# Side-chain changes in a nanobody designed against a bacterial acyl-CoA thioesterase

The target is a bacterial acyl-CoA thioesterase: MSSAPFEMTVSVLSDDIDEQNHVNNTVYLRWVQEVATAHWQAVASPEAQNNIGWVVLRHEIDYKTPAAVGDQILLRTWVGKATRLTFERFTEIRRHRDGQLLSKARTLWCPINAQTSRPTRVSVEVRAQFST

The starting nanobody, numbered sequentially rather than by an antibody scheme, is: QVQLVETGGGSVQAGDSLTLSCAASERIEGMTAVGWYRQVPGKEREPVAALFIASGATNYADSVEGRFTISRDNAKNTMYLRMSSLKPEDTAVYYCAAWVMEGGNIQKIYWGQGTQVTVSS

Predicted structure:
């Protein structure tokens, strides 16, 4: 069965803001990667974390409503379909106080052997890390 | 070749405080998060605390929340785990870890060698 979405809250930092007091659009990509890291860290065994690295192959990001200085940001993420070589991840970026969707993303990840950096399969063992 | 080195371990009494330090041998490009894990002999290494560098967000294991604090001194390239109200069950080897996004798209973890913390009742 699928697991519940993983959630993490972050604050907008002064370094995230452009001259118009809006979050720079590249920061949304950073948040997508941070919550993915946090999710893996929360669900994967330490052994899996030591042995499996991940390569981003593709980000698809929709920018809906800008975040601004002073916003608290709710990140929600969950995994989707796996192929032999890729694992799909979805991320929603919302303003915490009112739930407004600010951005959403779809990311394709490929597992790698952490020591050799060679691509590996999305094996039963890899998929099992997310089935909590 | 980046190396993480933990210091500050030792033997203390229940109720005491102890601060662990973790220093990198050189600056780590692309570091996205740092954390502490611990391992009791015969058991799996378990997460204790994590700090996400850009966001400042933190996570703690339920067993240590309210007692342990992770922090980082960017200027010194050092992270810390302040442990207060220590209990005998906190006895373990403590490992620091750094999560990196190499080249902007390759996620890996680096581990330290571990430092022993022993809490006597």
């Amino acid at each position: 069965m699928s697991s519940a979405p993983f959630e993490m809250t972050v604050s907008v930092l002064s370094d995230d803001i452009d001259e118009q007091n809006h979050v720079n659009n590249t920061v949304y990509l950073r948040w997508v990667q941070e919550v993915a890291t946090a999710h893996w860290q929360a669900v994967a065994s330490p052994e899996a974390q030591n042995n499996i690295g991940w390569v981003v192959l593709r980000h698809e990001i929709d920018y809906k409503t800008p975040a601004a200085v002073g916003d608290q940001i709710l990140l929600r993420t969950w995994v989707g379909k796996a192929t032999r070589l890729t694992f799909e991840r979805f991320t929603e970026i919302r303003r915490h106080r009112d739930g407004q969707l600010l951005s959403k993303a779809r990311t394709l990840w490929c597992p790698i052997n952490a020591q050799t950096s060679r691509p590996t399969r999305v094996s039963v063992e890899v998929r099992a890390q997310f089935s909590t | 070749q980046v190396q993480l080195v933990e210091t500050g371990g030792g033997s203390v009494q229940a109720g005491d405080s102890l601060t662990l330090s973790c220093a990198a041998s050189e600056r780590i490009e692309g570091m996205t998060a740092v954390g502490w894990y611990r391992q009791v002999p015969g058991k799996e290494r378990e997460p204790v605390a994590a700090l996400f560098i850009a966001s400042g967000a933190t996570n703690y294991a339920d067993s240590v929340e309210g007692r342990f604090t992770i922090s980082r001194d960017n200027a010194k390239n050092t992270m810390y785990l302040r442990m207060s109200s220590l209990k005998p069950e906190d006895t373990a080897v403590y490992y620091c870890a750094a999560w990196v996004m190499e080249g902007g798209n390759i996620q890996k973890i680096y581990w330290g060698q571990g430092t022993q913390v022993t809490v006597s009742s």

All structures and binding outcomes described here are computed predictions, not measurements.

(1) For W99L, in the binder's CDR3, predicted binding holds steady. Leucine rests against the target's helical residues T37 and Q41 as tryptophan does, and binder Q107 gains contact with target W54. A smaller hydrophobic side chain appears sufficient, but the starting design remains the running best.

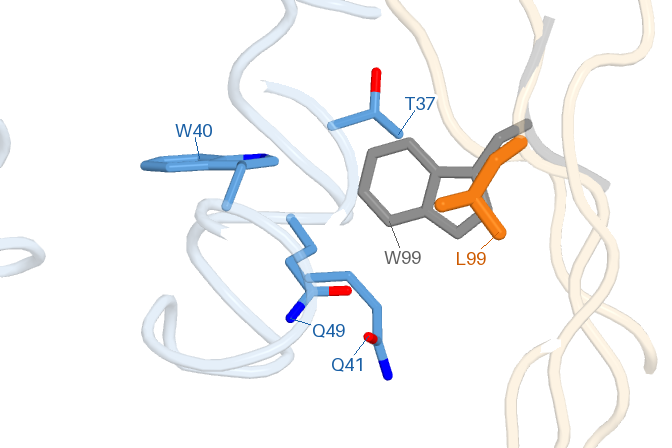
W99L beside target T37, W40, Q41 and Q49, with the old side chain in gray, the new one in orange and target residues in blue. Here and below, any dashes link polar atoms that lie close in one sampled model; the text goes by what most predictions agree on, which may be fewer bonds.

(2) Against the running best, W99S is predicted to be equivalent. Serine only grazes target T37 and Q41, and binder Q107 loses its hydrogen bond and packing with T37. These losses carry no evident cost, which suggests that little depends on bulk at position 99. Tryptophan stays.

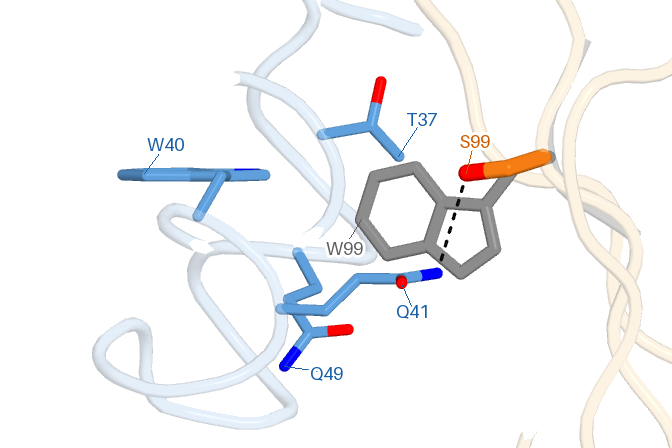
W99S with target T37, W40, Q41 and Q49.

(3) For the F52Y variant, in CDR2, we expect binding on par with the running best's. The ring keeps target M8 and A38, trades T37 for E34 and Q41, and hydrogen-bonds to Q41. Binder W99 also gains a hydrogen bond to target Q49, and binder M101 meets target W109. The added contacts bring no clear advantage, and the change is not kept.

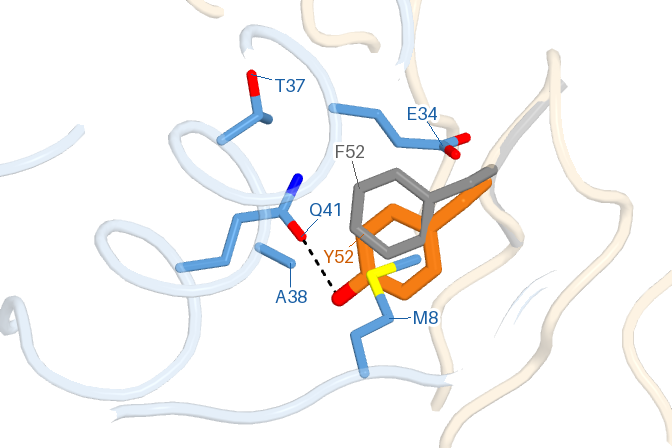
F52Y among target M8, E34, T37, A38 and Q41.

(4) With Q107L in CDR3, the binder is predicted to bind the target better. Leucine gives up glutamine's hydrogen bond to target T37 but still lies against that residue and keeps the backbone pairing with target W54. Elsewhere, the backbone of binder A54 gains a hydrogen bond to target E34. One possible reason for the gain is that leucine is easier to withdraw from water than an amide. This variant becomes the running best.

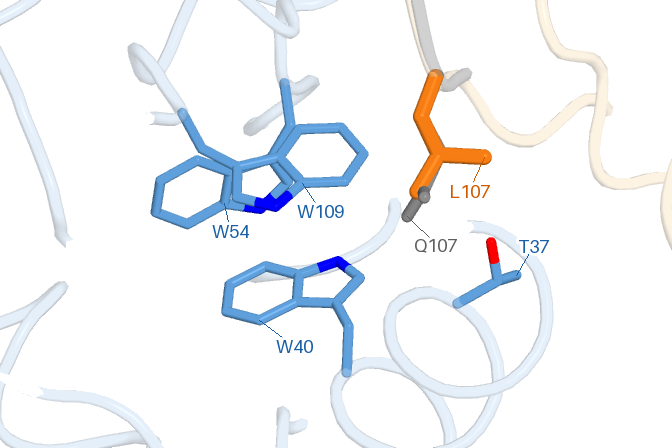
Q107L near target T37, W40, W54 and W109.

(5) F52Y, now made alongside L107, makes no appreciable difference to predicted complex formation. Tyrosine keeps target M8, E34 and A38, and exchanges packing against T37 for a hydrogen bond to Q41. The exchange seems even, and phenylalanine stays.

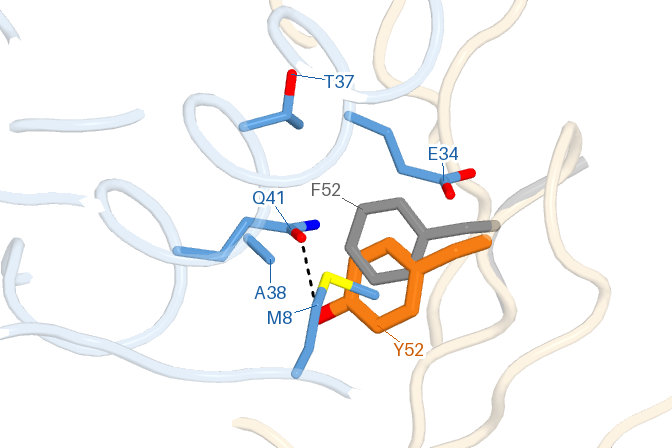
F52Y in the L107 design, with target M8, E34, T37, A38 and Q41.

(6) Modelling suggests that, upon N105Q in CDR3, the binder retains its affinity. The backbone pairing with target V56 persists, while the longer side chain touches target V55 and V56 and hydrogen-bonds to the V56 backbone. These additions along the target's strand appear to matter little, and the change is set aside.

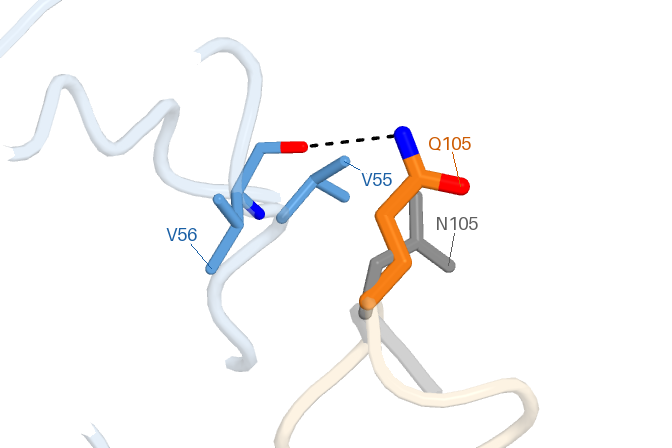
N105Q beside target V55 and V56.

(7) For L107E, computed binding is steady. Glutamate keeps the packing against target T37 and the backbone pairing with target W54, and adds a hydrogen bond to T37. Binder N105 gains a hydrogen bond to the target's V56 backbone, while binder A54 loses its bond to target E34. Glutamate makes the same contacts as the original glutamine, so these do not explain why it matches leucine, and hydrophobicity cannot be the whole account of position 107. Leucine stays.

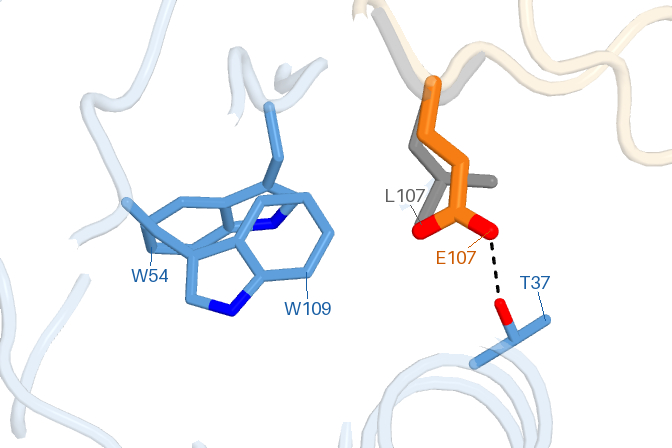
L107E near target T37, W54 and W109.

(8) Compared with the running best, K108Y in CDR3 is predicted to bind more weakly. Lysine hydrogen-bonds to a target loop, at S117 and the backbone of A114, whereas tyrosine finds no lasting contact. The bond from binder A54 to target E34 also disappears. A flexible chain ending in an amine probably reaches the loop's oxygens as a rigid ring cannot, and lysine is retained.

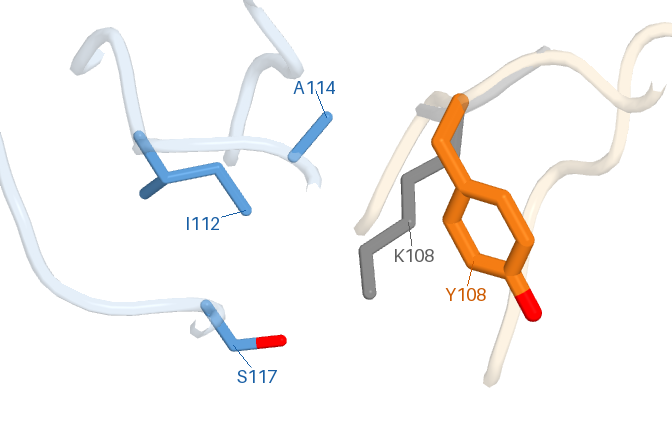
K108Y with target I112, A114 and S117.

(9) For the M101Q variant, in CDR3, we expect binding to be far weaker than the running best's. Methionine lies against target Q33 and W109, whereas glutamine only hydrogen-bonds to Q33. Binder A54 loses its bond to target E34, although binder L107 picks up target W109 and binder N105 gains a bond to the target's V56 backbone. An amide reaching this far into the interface may be poorly repaid for the water it sheds, but the contacts do not account for so large a loss. The change is dropped.

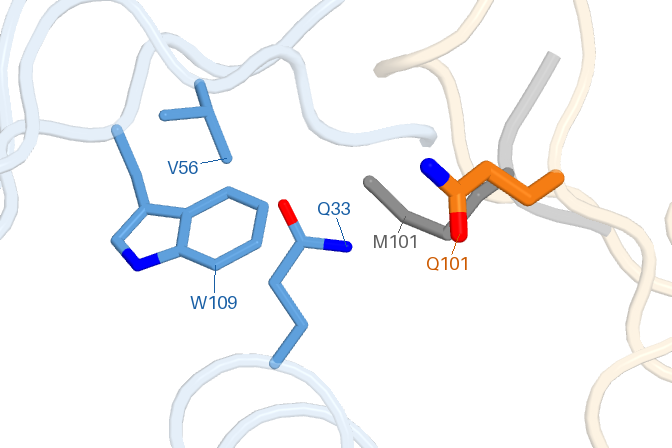
M101Q near target Q33, V56 and W109.

(10) With A54F in CDR2, the modelled binder holds the target better. Alanine packs only against target R30, while phenylalanine spans V27, R30 and W31 and preserves the backbone hydrogen bond to target E34. The ring likely covers nonpolar helix surface that a methyl group leaves open. A54F joins Q107L in the running best.

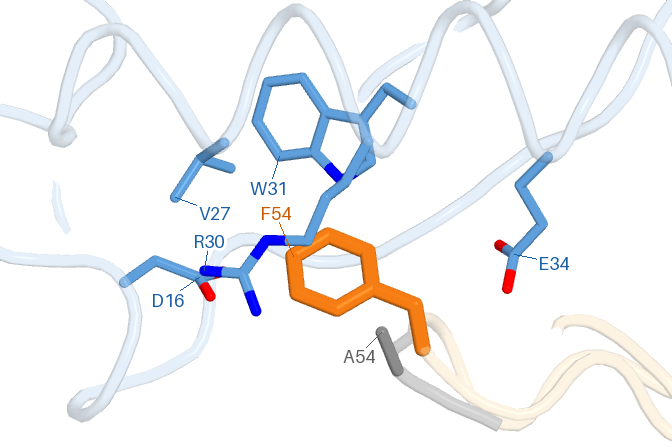
A54F among target D16, V27, R30, W31 and E34.

(11) The predicted consequence of L107D for complex formation is a loss. Aspartate keeps the backbone pairing with target W54 and hydrogen-bonds to target T37, but no longer packs against it. A new contact between binder F52 and target Q41 does not compensate. Since glutamate is tolerated, the likelier cause is short reach rather than charge alone. Leucine is kept.

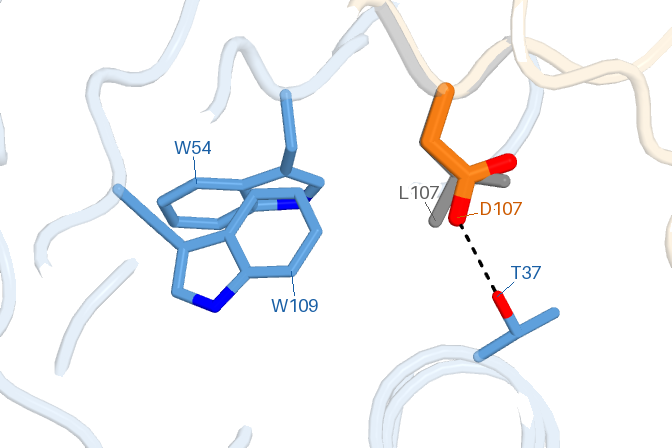
L107D near target T37, W54 and W109.

(12) Modelling suggests that, upon G104V in CDR3, the binder loses affinity. Glycine just brushes target Q33 and valine makes no consistent contact, while binder N105 gains packing against target V56. The contacts do not explain the result, though the loop may need a backbone shape that glycine adopts more easily than branched valine. Glycine stays.

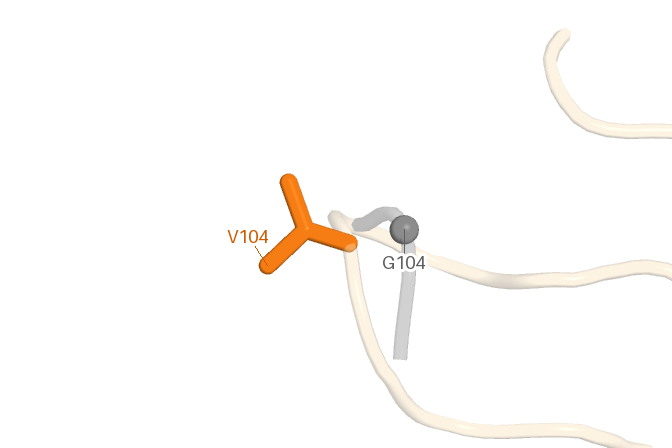
G104V, with no target residue close enough to be drawn.

(13) For M101N, predicted binding is about the same. Asparagine loses methionine's contact with target W109 and scarcely reaches target Q33, while binder F52 gains target Q41. Losing W109 is therefore unlikely by itself to explain the M101Q result; the shorter amide may stay clear of a spot where the longer one is costly. Methionine remains.

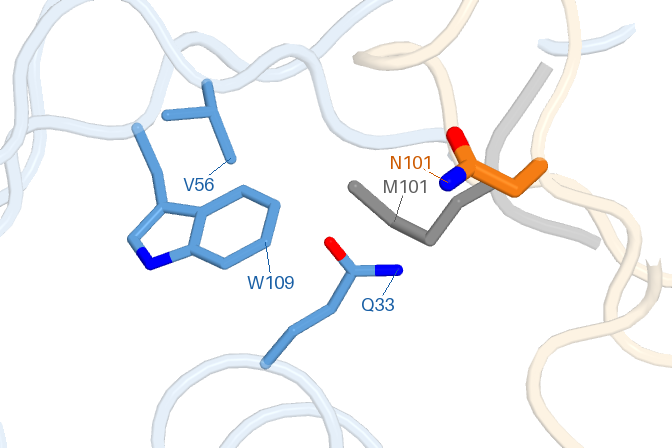
M101N near target Q33, V56 and W109.

(14) Set against the running best, N105S is computed to be equivalent. Serine pairs with the backbone of target V56 just as asparagine and glutamine do, so this position seems to act mainly through its main chain. The change is not carried forward.

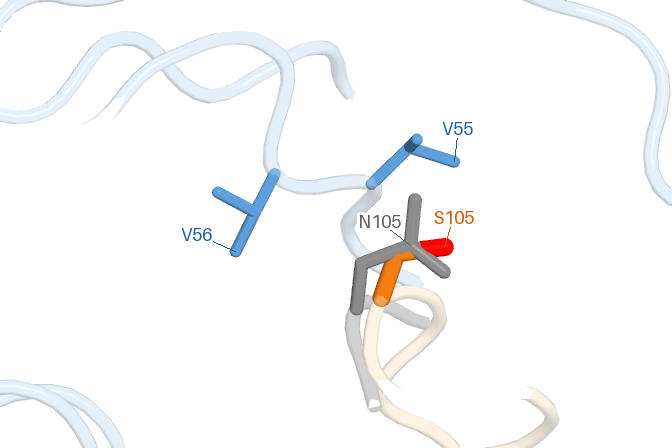
N105S beside target V55 and V56.

(15) For the T32N variant, in CDR1, we expect stronger binding than the running best's. Threonine hardly meets target E34 and T37, whereas asparagine sits against T37 and hydrogen-bonds to it. Its polar group extends farther from the backbone, which plausibly closes the gap to the helix. T32N enters the running best.

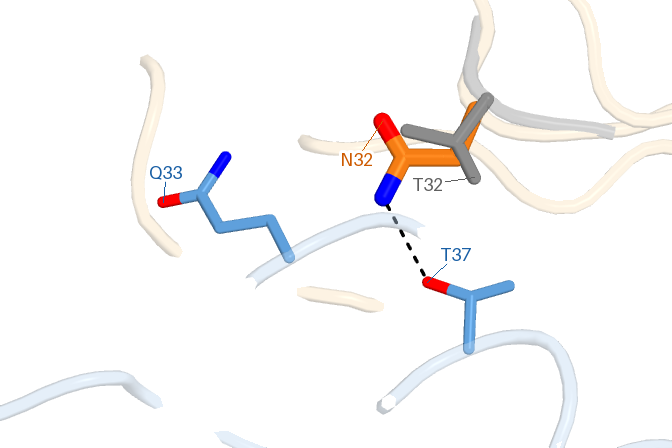
T32N with target Q33 and T37.

(16) With F52I in place, the binder is predicted to bind less well. Isoleucine keeps target M8, E34 and A38 but loses T37. Binder F54 gives up target V27 and W31 for packing against E34, and binder S55 loses its backbone bond to E34. New contacts from binder W99 to target Q49 and binder L107 to target W54 do not make up the difference. Tyrosine also loses T37, without penalty, so an aromatic ring here may help hold the rest of CDR2 in position. Phenylalanine is retained.

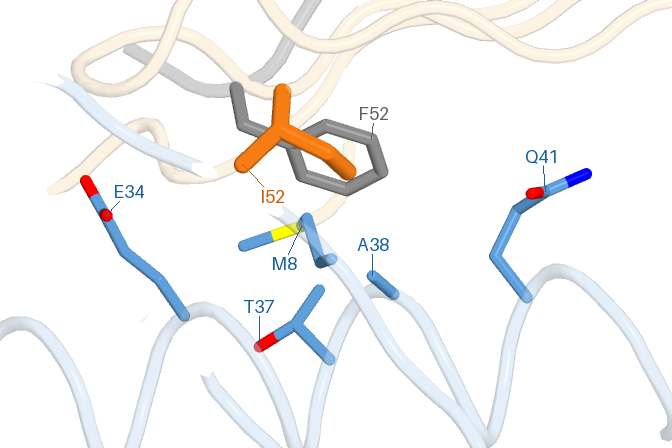
F52I among target M8, E34, T37, A38 and Q41.

(17) The computed effect of I53L, in CDR2, on complex formation is a loss. Both side chains make only glancing contact with target E34, so the contacts offer no explanation. Isoleucine may support the loop's shape, and it is kept.

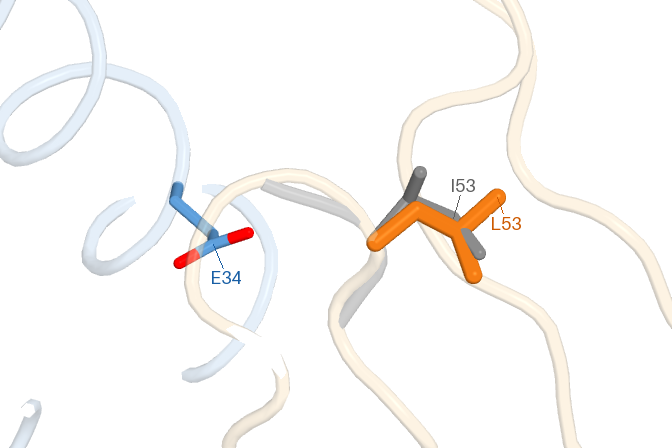
I53L beside target E34.

The best design overall carries T32N, A54F and Q107L. It is predicted to bind far better than the starting design, and its interface is modelled with confidence.

Its sequence is: QVQLVETGGGSVQAGDSLTLSCAASERIEGMNAVGWYRQVPGKEREPVAALFIFSGATNYADSVEGRFTISRDNAKNTMYLRMSSLKPEDTAVYYCAAWVMEGGNILKIYWGQGTQVTVSS

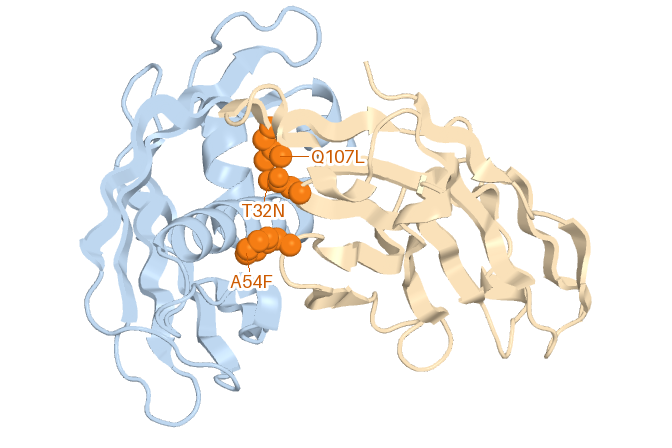
The final complex, with the target in pale blue, the binder in pale orange and the side chains changed by T32N, A54F and Q107L as orange spheres.

Against this target, the predictions favor a binder that covers the helical surface from V27 to Q41 while pairing its CDR3 backbone with the target strand at W54 and V56. On the helix, they favor an aromatic ring at binder position 52, phenylalanine over alanine at 54, and asparagine at 32 to reach target T37. Binder position 107 does best with leucine, or comparably glutamate, and position 108 with a lysine that can hydrogen-bond to the target loop at A114 and S117. The binder's framework residues Y37, R45 and W111 extend the interface to target P46, Q49 and N50, although no variant tests them.

Binder positions 99 and 105 tolerate the replacements tried, and extra contacts alone do not ensure a predicted gain. The predictions weigh most heavily against glutamine at binder position 101, where methionine or asparagine serves. They also disfavor isoleucine at 52, aspartate at 107 and tyrosine at 108, as well as leucine at 53 and valine at 104, even though those last positions hardly touch the target.